User: The target is the effector binding domain-containing protein of the bacterial transcription activator type, from Bacillota. Its site combines strands with neighboring loops and helices, and the binder is a 70-residue minibinder.

Target: MQEKSIYSDISIRTVPRMKVARYVVISPDPEEMVIGYMDRWAEKSGVLEIPGYVRKMIGWDFPYVTNEQREKFGLRGYVAALVIPDDFEPKTSGAEITWIEEDKYATLTIRDPHSDSFRNIPEGFQILLGFVNSGEYKTLSWEGRIAFEEEYDKDGVHYMDIYIPVK

Starting binder: MREDREIEATIFRLNSDPSNPRYLVVGYVYYFDDDEDYPIVHRFPTVRNLTLEEAKRKAKEWLEGADLLD

The predicted pose of the binder on its target:
């Protein structure tokens, strides 16, 4: 058998409307910082006390970074969004409570994305974009829509699911 | 204490339609760490789908200290 790819097959998935608590950090390396912030928020919010609640954190690049931030300081923006139950009212402030509307996505899973994160993750998005742009699922408008990612551990292996809105 | 923070508001154009232009406002709070050559930046809630005049008013409110998340 040839060397096994770190990328899964592509599938099409409808993701239902999600209530989220989210925050944005702009720094040279914002991902770990904002994910850590949202995990600390979750501990204070009361969401982890809900029976059966399973942590689900998604994230995406925050596009509204000024030219000075990017060019002078080398800054990037990242959003971390914790999916919370529809009827949950947090005990604390410090995160933006909002909704991500139901949408349809092309998705794939990356195995061990951080073994070479500046190659593995962009190449995963390139594969997914190539699929989307080449067929019936071509994205007609990006307005009001996001491409996002979700990281998790499963059986001792780290994964990232990536999502690109279709049609 | 956060006495070293700076506040900035920027208006972004959301669409290319010249007959119905729409904007959003992003507020930034800058925190400078003594150990770093760059600021850590937090943002205010994004306010979307505004006319230009609405965006200017919202930006002024944030620059004057209203509606800070922090």
């Amino acid at each position: 058998m040839q060397e096994k790819s770190i990328y899964s097959d592509i599938s099409i998935r409808t993701v239902p409307r999600m209530k989220v608590a989210r925050y944005v950090v702009i720094s040279p390396d914002p991902e770990e910082m904002v994910i850590g912030y949202m995990d600390r928020w979750a501990e204070k919010s009361g969401v982890l006390e809900i029976p059966g609640y399973v942590r689900k954190m998604i994230g995406w690049d925050f596009p509204y970074v000024t030219n000075e931030q990017r060019e002078k300081f080398g800054l990037r923006g990242y959003v971390a969004a914790l999916v919370i139950p529809d009827d949950f009212e947090p005990k604390t402030s410090g995160a933006e409570i909002t909704w991500i509307e139901e949408d349809k996505y092309a998705t794939l899973t990356i195995r061990d994305p951080h073994s070479d994160s500046f190659r593995n993750i962009p190449e995963g998005f390139q594969i997914l974009l190539g699929f989307v742009n080449s067929g019936e699922y071509k994205t007609l408008s990006w307005e009001g829509r996001i491409a996002f990612e979700e990281e998790y551990d499963k059986d001792g292996v780290h994964y990232m699911d990536i999502y690109i809105p279709v049609k | 204490m956060r006495e070293d923070r700076e506040i900035e508001a920027t208006i972004f154009r959301l669409n290319s339609d010249p007959s119905n232009p729409r904007y959003l406002v992003v507020g930034y709070v800058y925190y400078f760490d003594d150990d770093e050559d760059y600021p850590i930046v937090h943002r205010f809630p994004t306010v979307r789908n505004l006319t230009l005049e609405e965006a200017k008013r919202k930006a002024k409110e944030w620059l004057e200290g209203a509606d800070l998340l922090d």

How do they meet?

Reply: The binder's third strand pairs with the target's backbone at I26, while its second lies against target F62, Y64 and Q69. All structures and effects here come from computation, not experiment.

User: What does T10Y/P45Y do to the binder?

Reply: T10 in the first strand grazes target T66, and P45 in the third grazes E96. The pair is predicted to weaken binding. No reliable pose emerges, though the tyrosines may be too bulky.

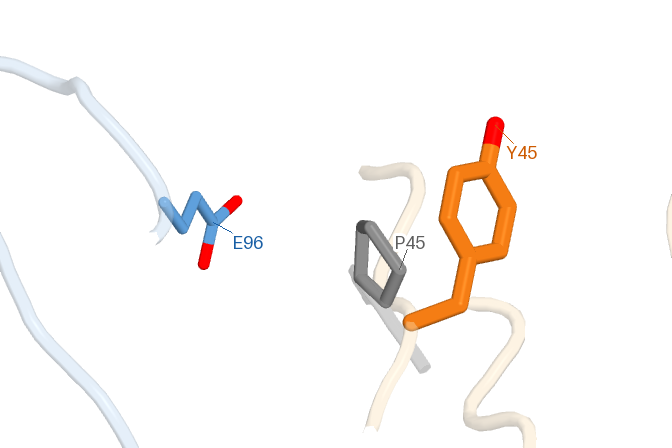
P45Y near target E96, with the old side chain gray, the new orange and target residues blue. Each close-up shows one of several predicted models, with close polar atoms joined by dashes; only those that persist from model to model count as bonds in the text.

User: And Y38L/R43Q/L69A?

Reply: Loop residue Y38 rests against target P28, F73 and L75. Third-strand R43 touches target V24 and F62 and forms a salt bridge with E96, close to positively charged R22. Helical L69 skims target Y23. Predicted binding weakens, with no dependable pose to separate the mutations' effects.

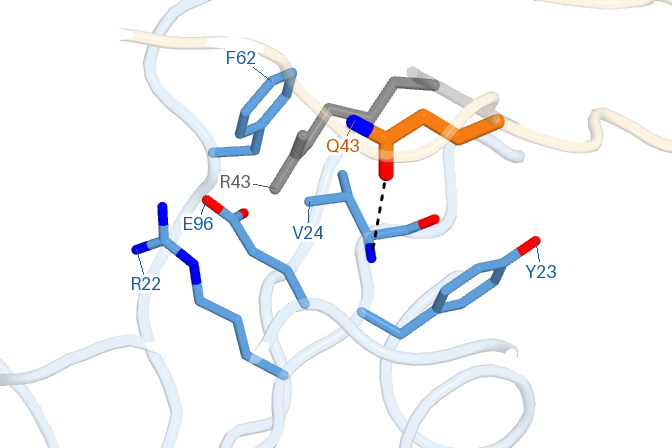
R43Q beside target R22, V24, F62 and E96.

User: What about I40L?

Reply: I40, in the third strand, contacts target M33. Binding is predicted to hold steady. Leucine only brushes M33, and the parent sequence stays.

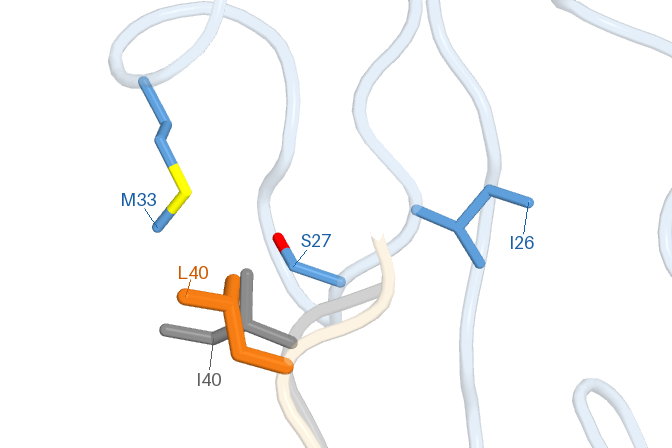
I40L near target I26, S27 and M33.

User: How does L24F/P39V/R43E fare?

Reply: Second-strand L24 meets target Y64, loop residue P39 meets F73, and R43 pairs with E96. This candidate is predicted to weaken binding greatly. Its placement is uncertain; glutamate might repel target E96, but any of the mutations could contribute.

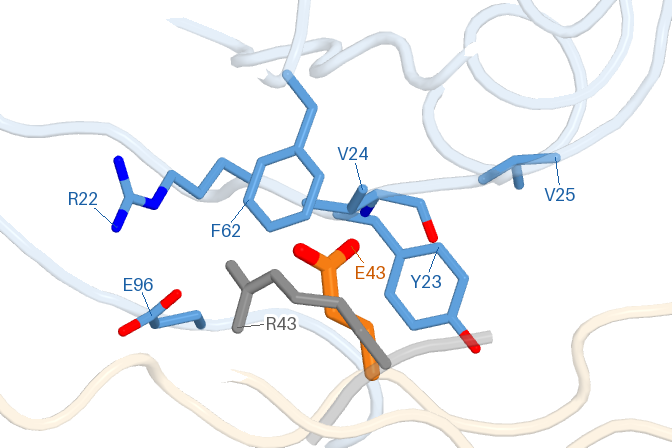
R43E overlaid on the earlier pose, near target R22, V24, F62 and E96.

User: And Y28S/D37E/R43P?

Reply: Second-strand Y28 contacts target I26, T66 and Q69 and hydrogen-bonds to Y64's backbone. Loop residue D37 grazes target F73, while R43 lies against V24 and F62. Weaker binding is predicted, without a convincing pose. Proline lacks an amide hydrogen and may disrupt the strand, though its effect is not isolated.

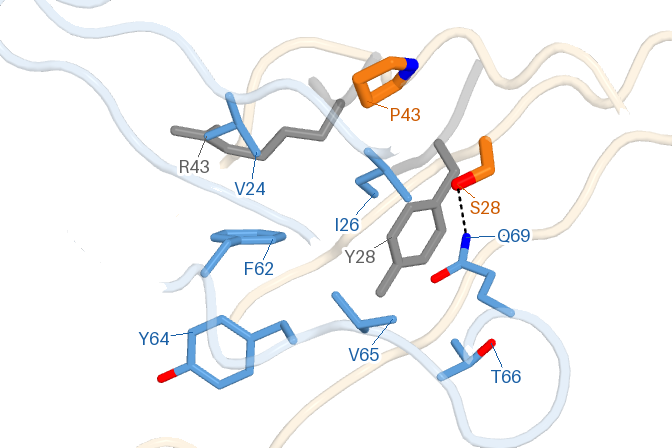
Y28S/R43P among target V24, I26, F62, Y64 and Q69.

User: What does Y28M do alone?

Reply: It replaces the ring beside target I26, T66 and Q69, along with its hydroxyl. This is predicted to weaken binding sharply. No clear pose remains, suggesting that methionine cannot stand in for tyrosine in this parent sequence.

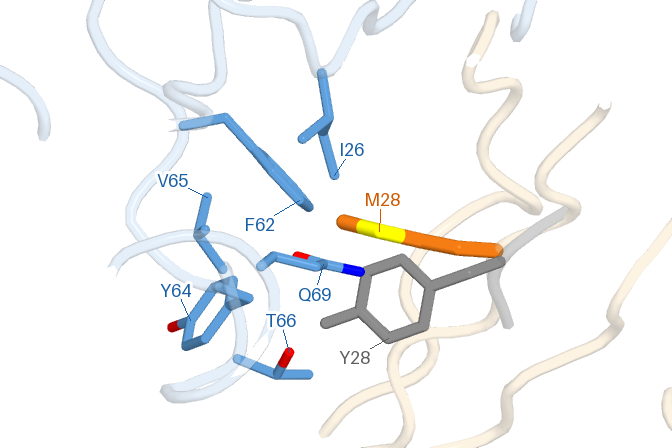
Y28M overlaid on the earlier pose, near target I26, Y64, T66 and Q69.

User: And R43V alone?

Reply: R43 has its salt bridge to target E96 and its like-charged neighbor R22. The mutation is predicted to strengthen binding greatly and enters the parent sequence. Valine nestles against target V24, I26 and F62; binder P45 gains contact with E96, and L69 with A95 and E96. A compact, strand-favoring side chain probably suits this hydrophobic patch. Glutamine, glutamate and proline also remove the positive charge, so that alone may not suffice, although those candidates carry other mutations.

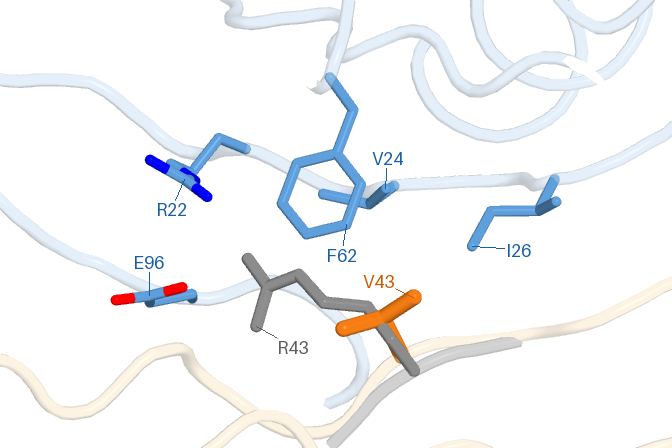
R43V among target R22, V24, I26, F62 and E96.

User: What about V26A/Y28N/L69M?

Reply: Second-strand V26 touches target F62 and Y64, and Y28 still reaches I26, Y64, T66 and Q69. Binder L69 meets target Y23 and G94 through E96, with a backbone hydrogen bond to G94. The combination is predicted to strengthen binding and becomes the parent sequence.

A26 and M69 make no lasting contact, and N28 just reaches target Q69. However, binder V43 gains a backbone hydrogen bond with target V24, while binder F12 meets V65 and L14 meets Y64. Smaller side chains may let the sheet settle differently, making tyrosine dispensable here, but no single mutation can take credit.

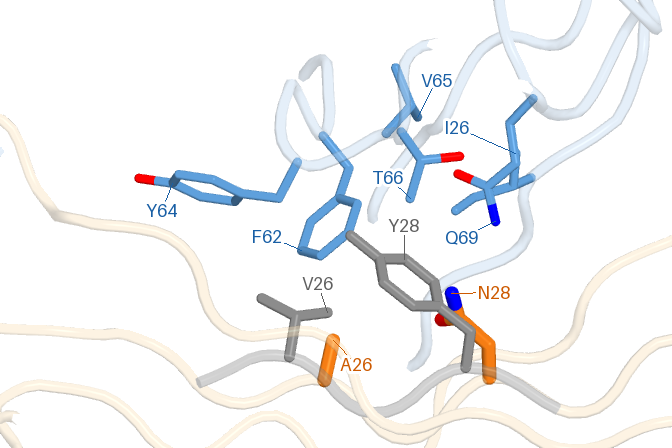
V26A/Y28N near target I26, F62, Y64 and Q69.

User: How does Y38F compare?

Reply: Y38 now leans on target P28 and F73. Predicted binding is essentially unchanged. Phenylalanine keeps those contacts, suggesting the hydroxyl matters little, and the parent sequence retains tyrosine.

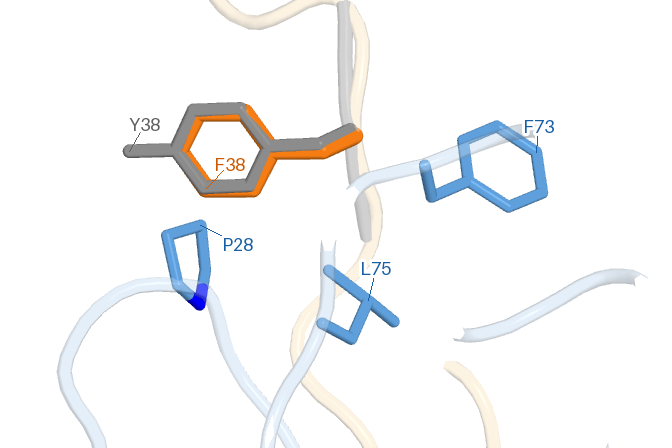
Y38F beside target P28, F73 and L75.

User: And L24W?

Reply: L24 sits against target Y64. Much weaker binding is predicted. Tryptophan reaches both Y64 and F62, but binder T46 loses its contact with F62, so the large ring may displace useful packing.

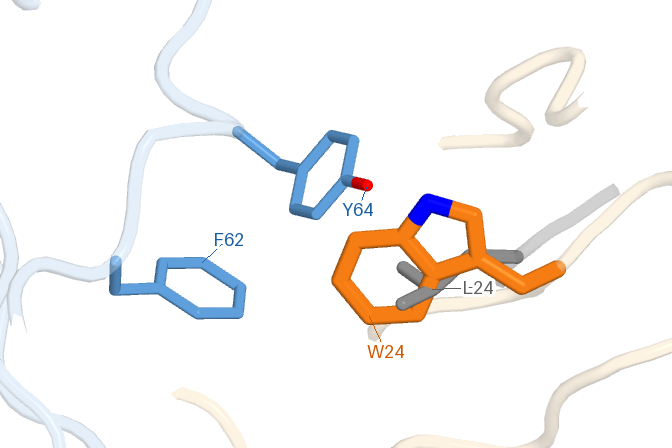
L24W beside target F62 and Y64.

User: What happens with P39A?

Reply: P39 fits against target F73 and L75. Alanine is predicted to weaken binding substantially. It only skims target I26, S27, P28 and L75. Proline's ring probably supplies both packing and loop rigidity.

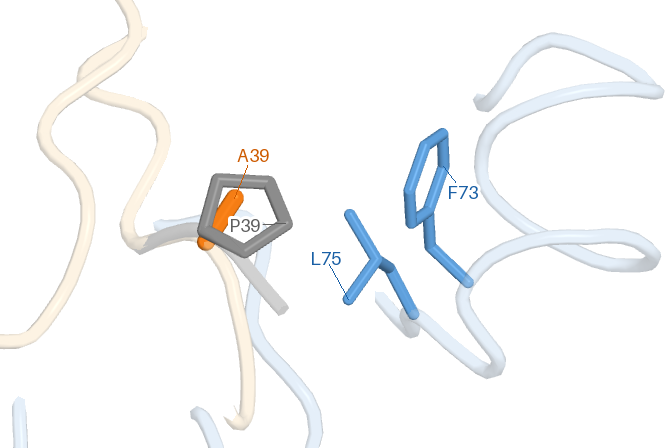
P39A near target F73 and L75.

User: And V43Y?

Reply: V43 pairs with target V24's backbone and fills the V24, I26 and F62 patch. The prediction is far weaker binding, with no trustworthy pose. Tyrosine is probably too large for this space.

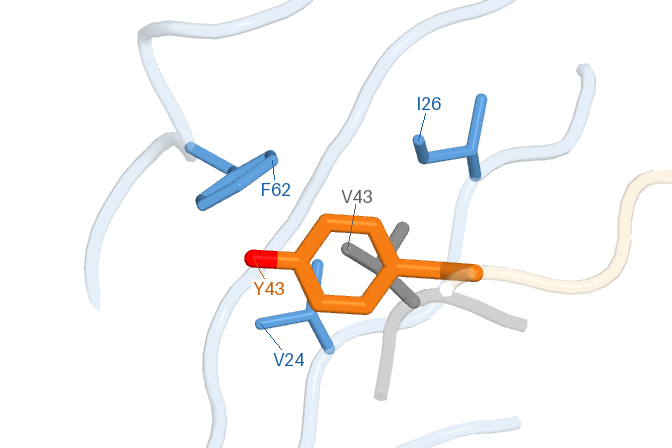
V43Y among target V24, I26 and F62.

User: What about V41I?

Reply: Third-strand V41 contacts target I26 through side chain and backbone. Binding is expected to stay about level, so valine remains. Isoleucine also reaches target Q69 and L75, and binder H42 gains Y37, but binder Y30 loses packing against Q69, perhaps offsetting the gains.

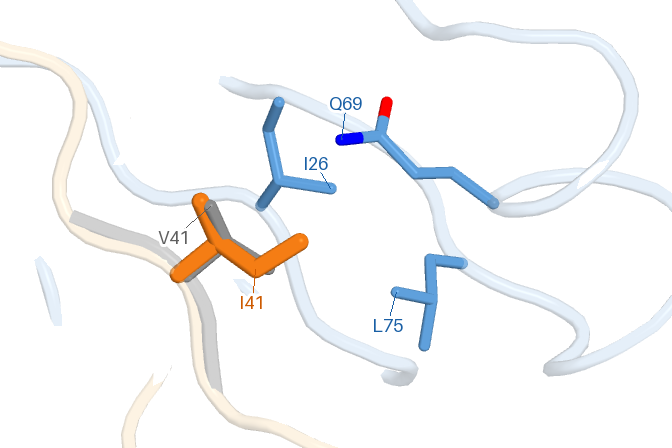
V41I beside target I26, Q69 and L75.

User: How about F32M/F44D?

Reply: Second-strand F32 touches target F73; third-strand F44 covers Y23 and G94 through E96. Predicted binding hardly changes, and the parent sequence stands. Neither replacement holds a contact, binder Y30 loses packing against target Q69, and T46 loses hydrogen bonds to R22 and E96. These losses leave the outcome unexplained.

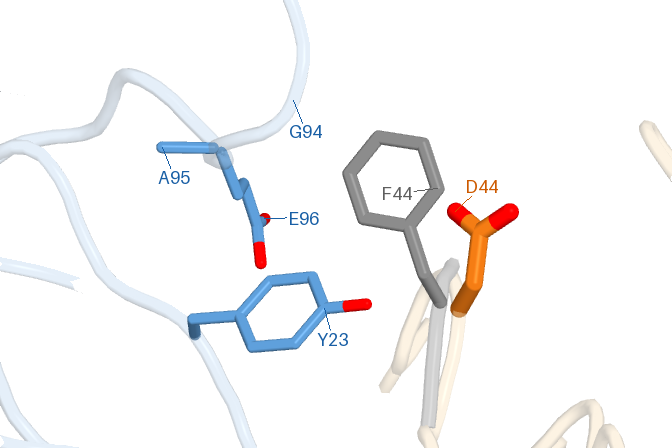
F44D near target Y23, G94, A95 and E96.

User: And A66G/M69L?

Reply: Neither helix residue consistently touches the target. This candidate is predicted to leave binding much the same and is not kept. The replacements also stay clear, although binder F12 gains contact with target T66.

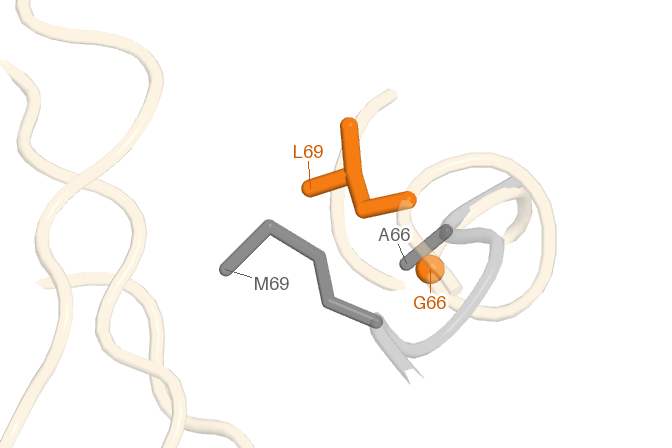
A66G/M69L with the old binder overlaid on the new pose and no target residue close enough to draw.

User: What does N20D/R48Y do?

Reply: Loop residue N20 has no stable contact, and third-strand R48 brushes target Y64. The pair is predicted to strengthen binding and joins the parent sequence. Y48 lies against target R22, while D20 stays unengaged. Binder L24 gains target F62, and T46 loses a hydrogen bond to R22. An aromatic ring may suit that arginine better than another positive charge does, but D20 could also contribute.

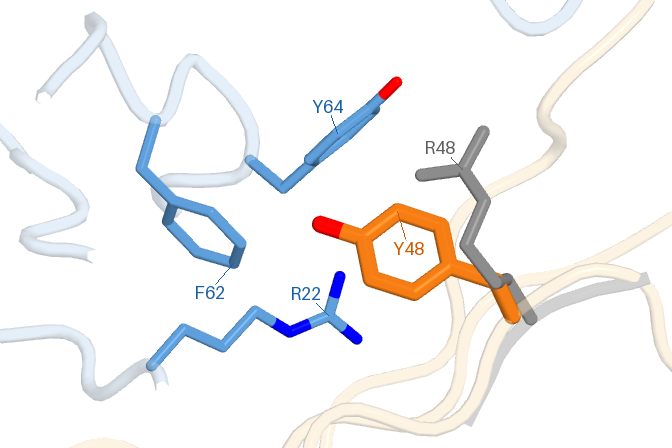
R48Y near target R22, F62 and Y64.

User: And S19N/D67E/M69L?

Reply: S19 in a loop and D67 and M69 in the helix lack persistent target contacts. No appreciable change in binding is predicted. Their replacements are equally unengaged and are not adopted.

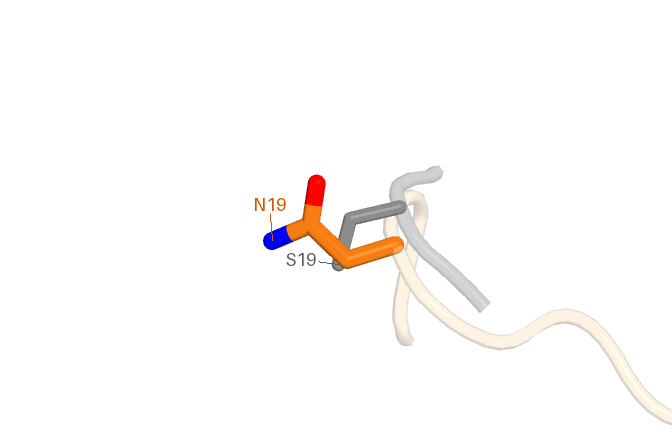
S19N, with no target residue close enough to draw.

User: Which design is best overall?

Reply: The one carrying N20D/V26A/Y28N/R43V/R48Y/L69M, which has a confidently modelled interface and is predicted to bind far more strongly than the start.

Final binder: MREDREIEATIFRLNSDPSDPRYLVAGNVYYFDDDEDYPIVHVFPTVYNLTLEEAKRKAKEWLEGADLMD

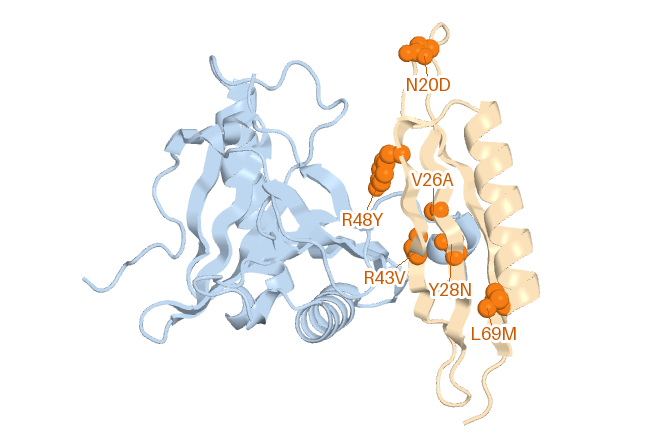
The final complex, with the target pale blue, the binder pale orange and side chains changed from the start as orange spheres.

User: What does this target want from a binder?

Reply: The predictions favor a strand that pairs with target I26 and V24 through binder positions 41 and 43. Valine at 43 is the clearest gain, and 41 accepts valine or isoleucine. Along that strand, binder H42 hydrogen-bonds to target Y23, T46 to R22 and E96, and aromatic Y48 meets R22.

On the flanks, they favor proline at 39 and an aromatic ring at 38 against target P28, F73 and L75. Hydrophobic binder residues F12, L14 and L24 surround target Y64, and Y30 hydrogen-bonds to Q69. Smaller residues at 26 and 28 are supported only together, alongside L69M.

The predictions argue against arginine or tyrosine at 43, tryptophan at 24, alanine at 39, and methionine at 28 in the starting binder. Overall, they favor side chains sized to let the backbones pair over extra bulk.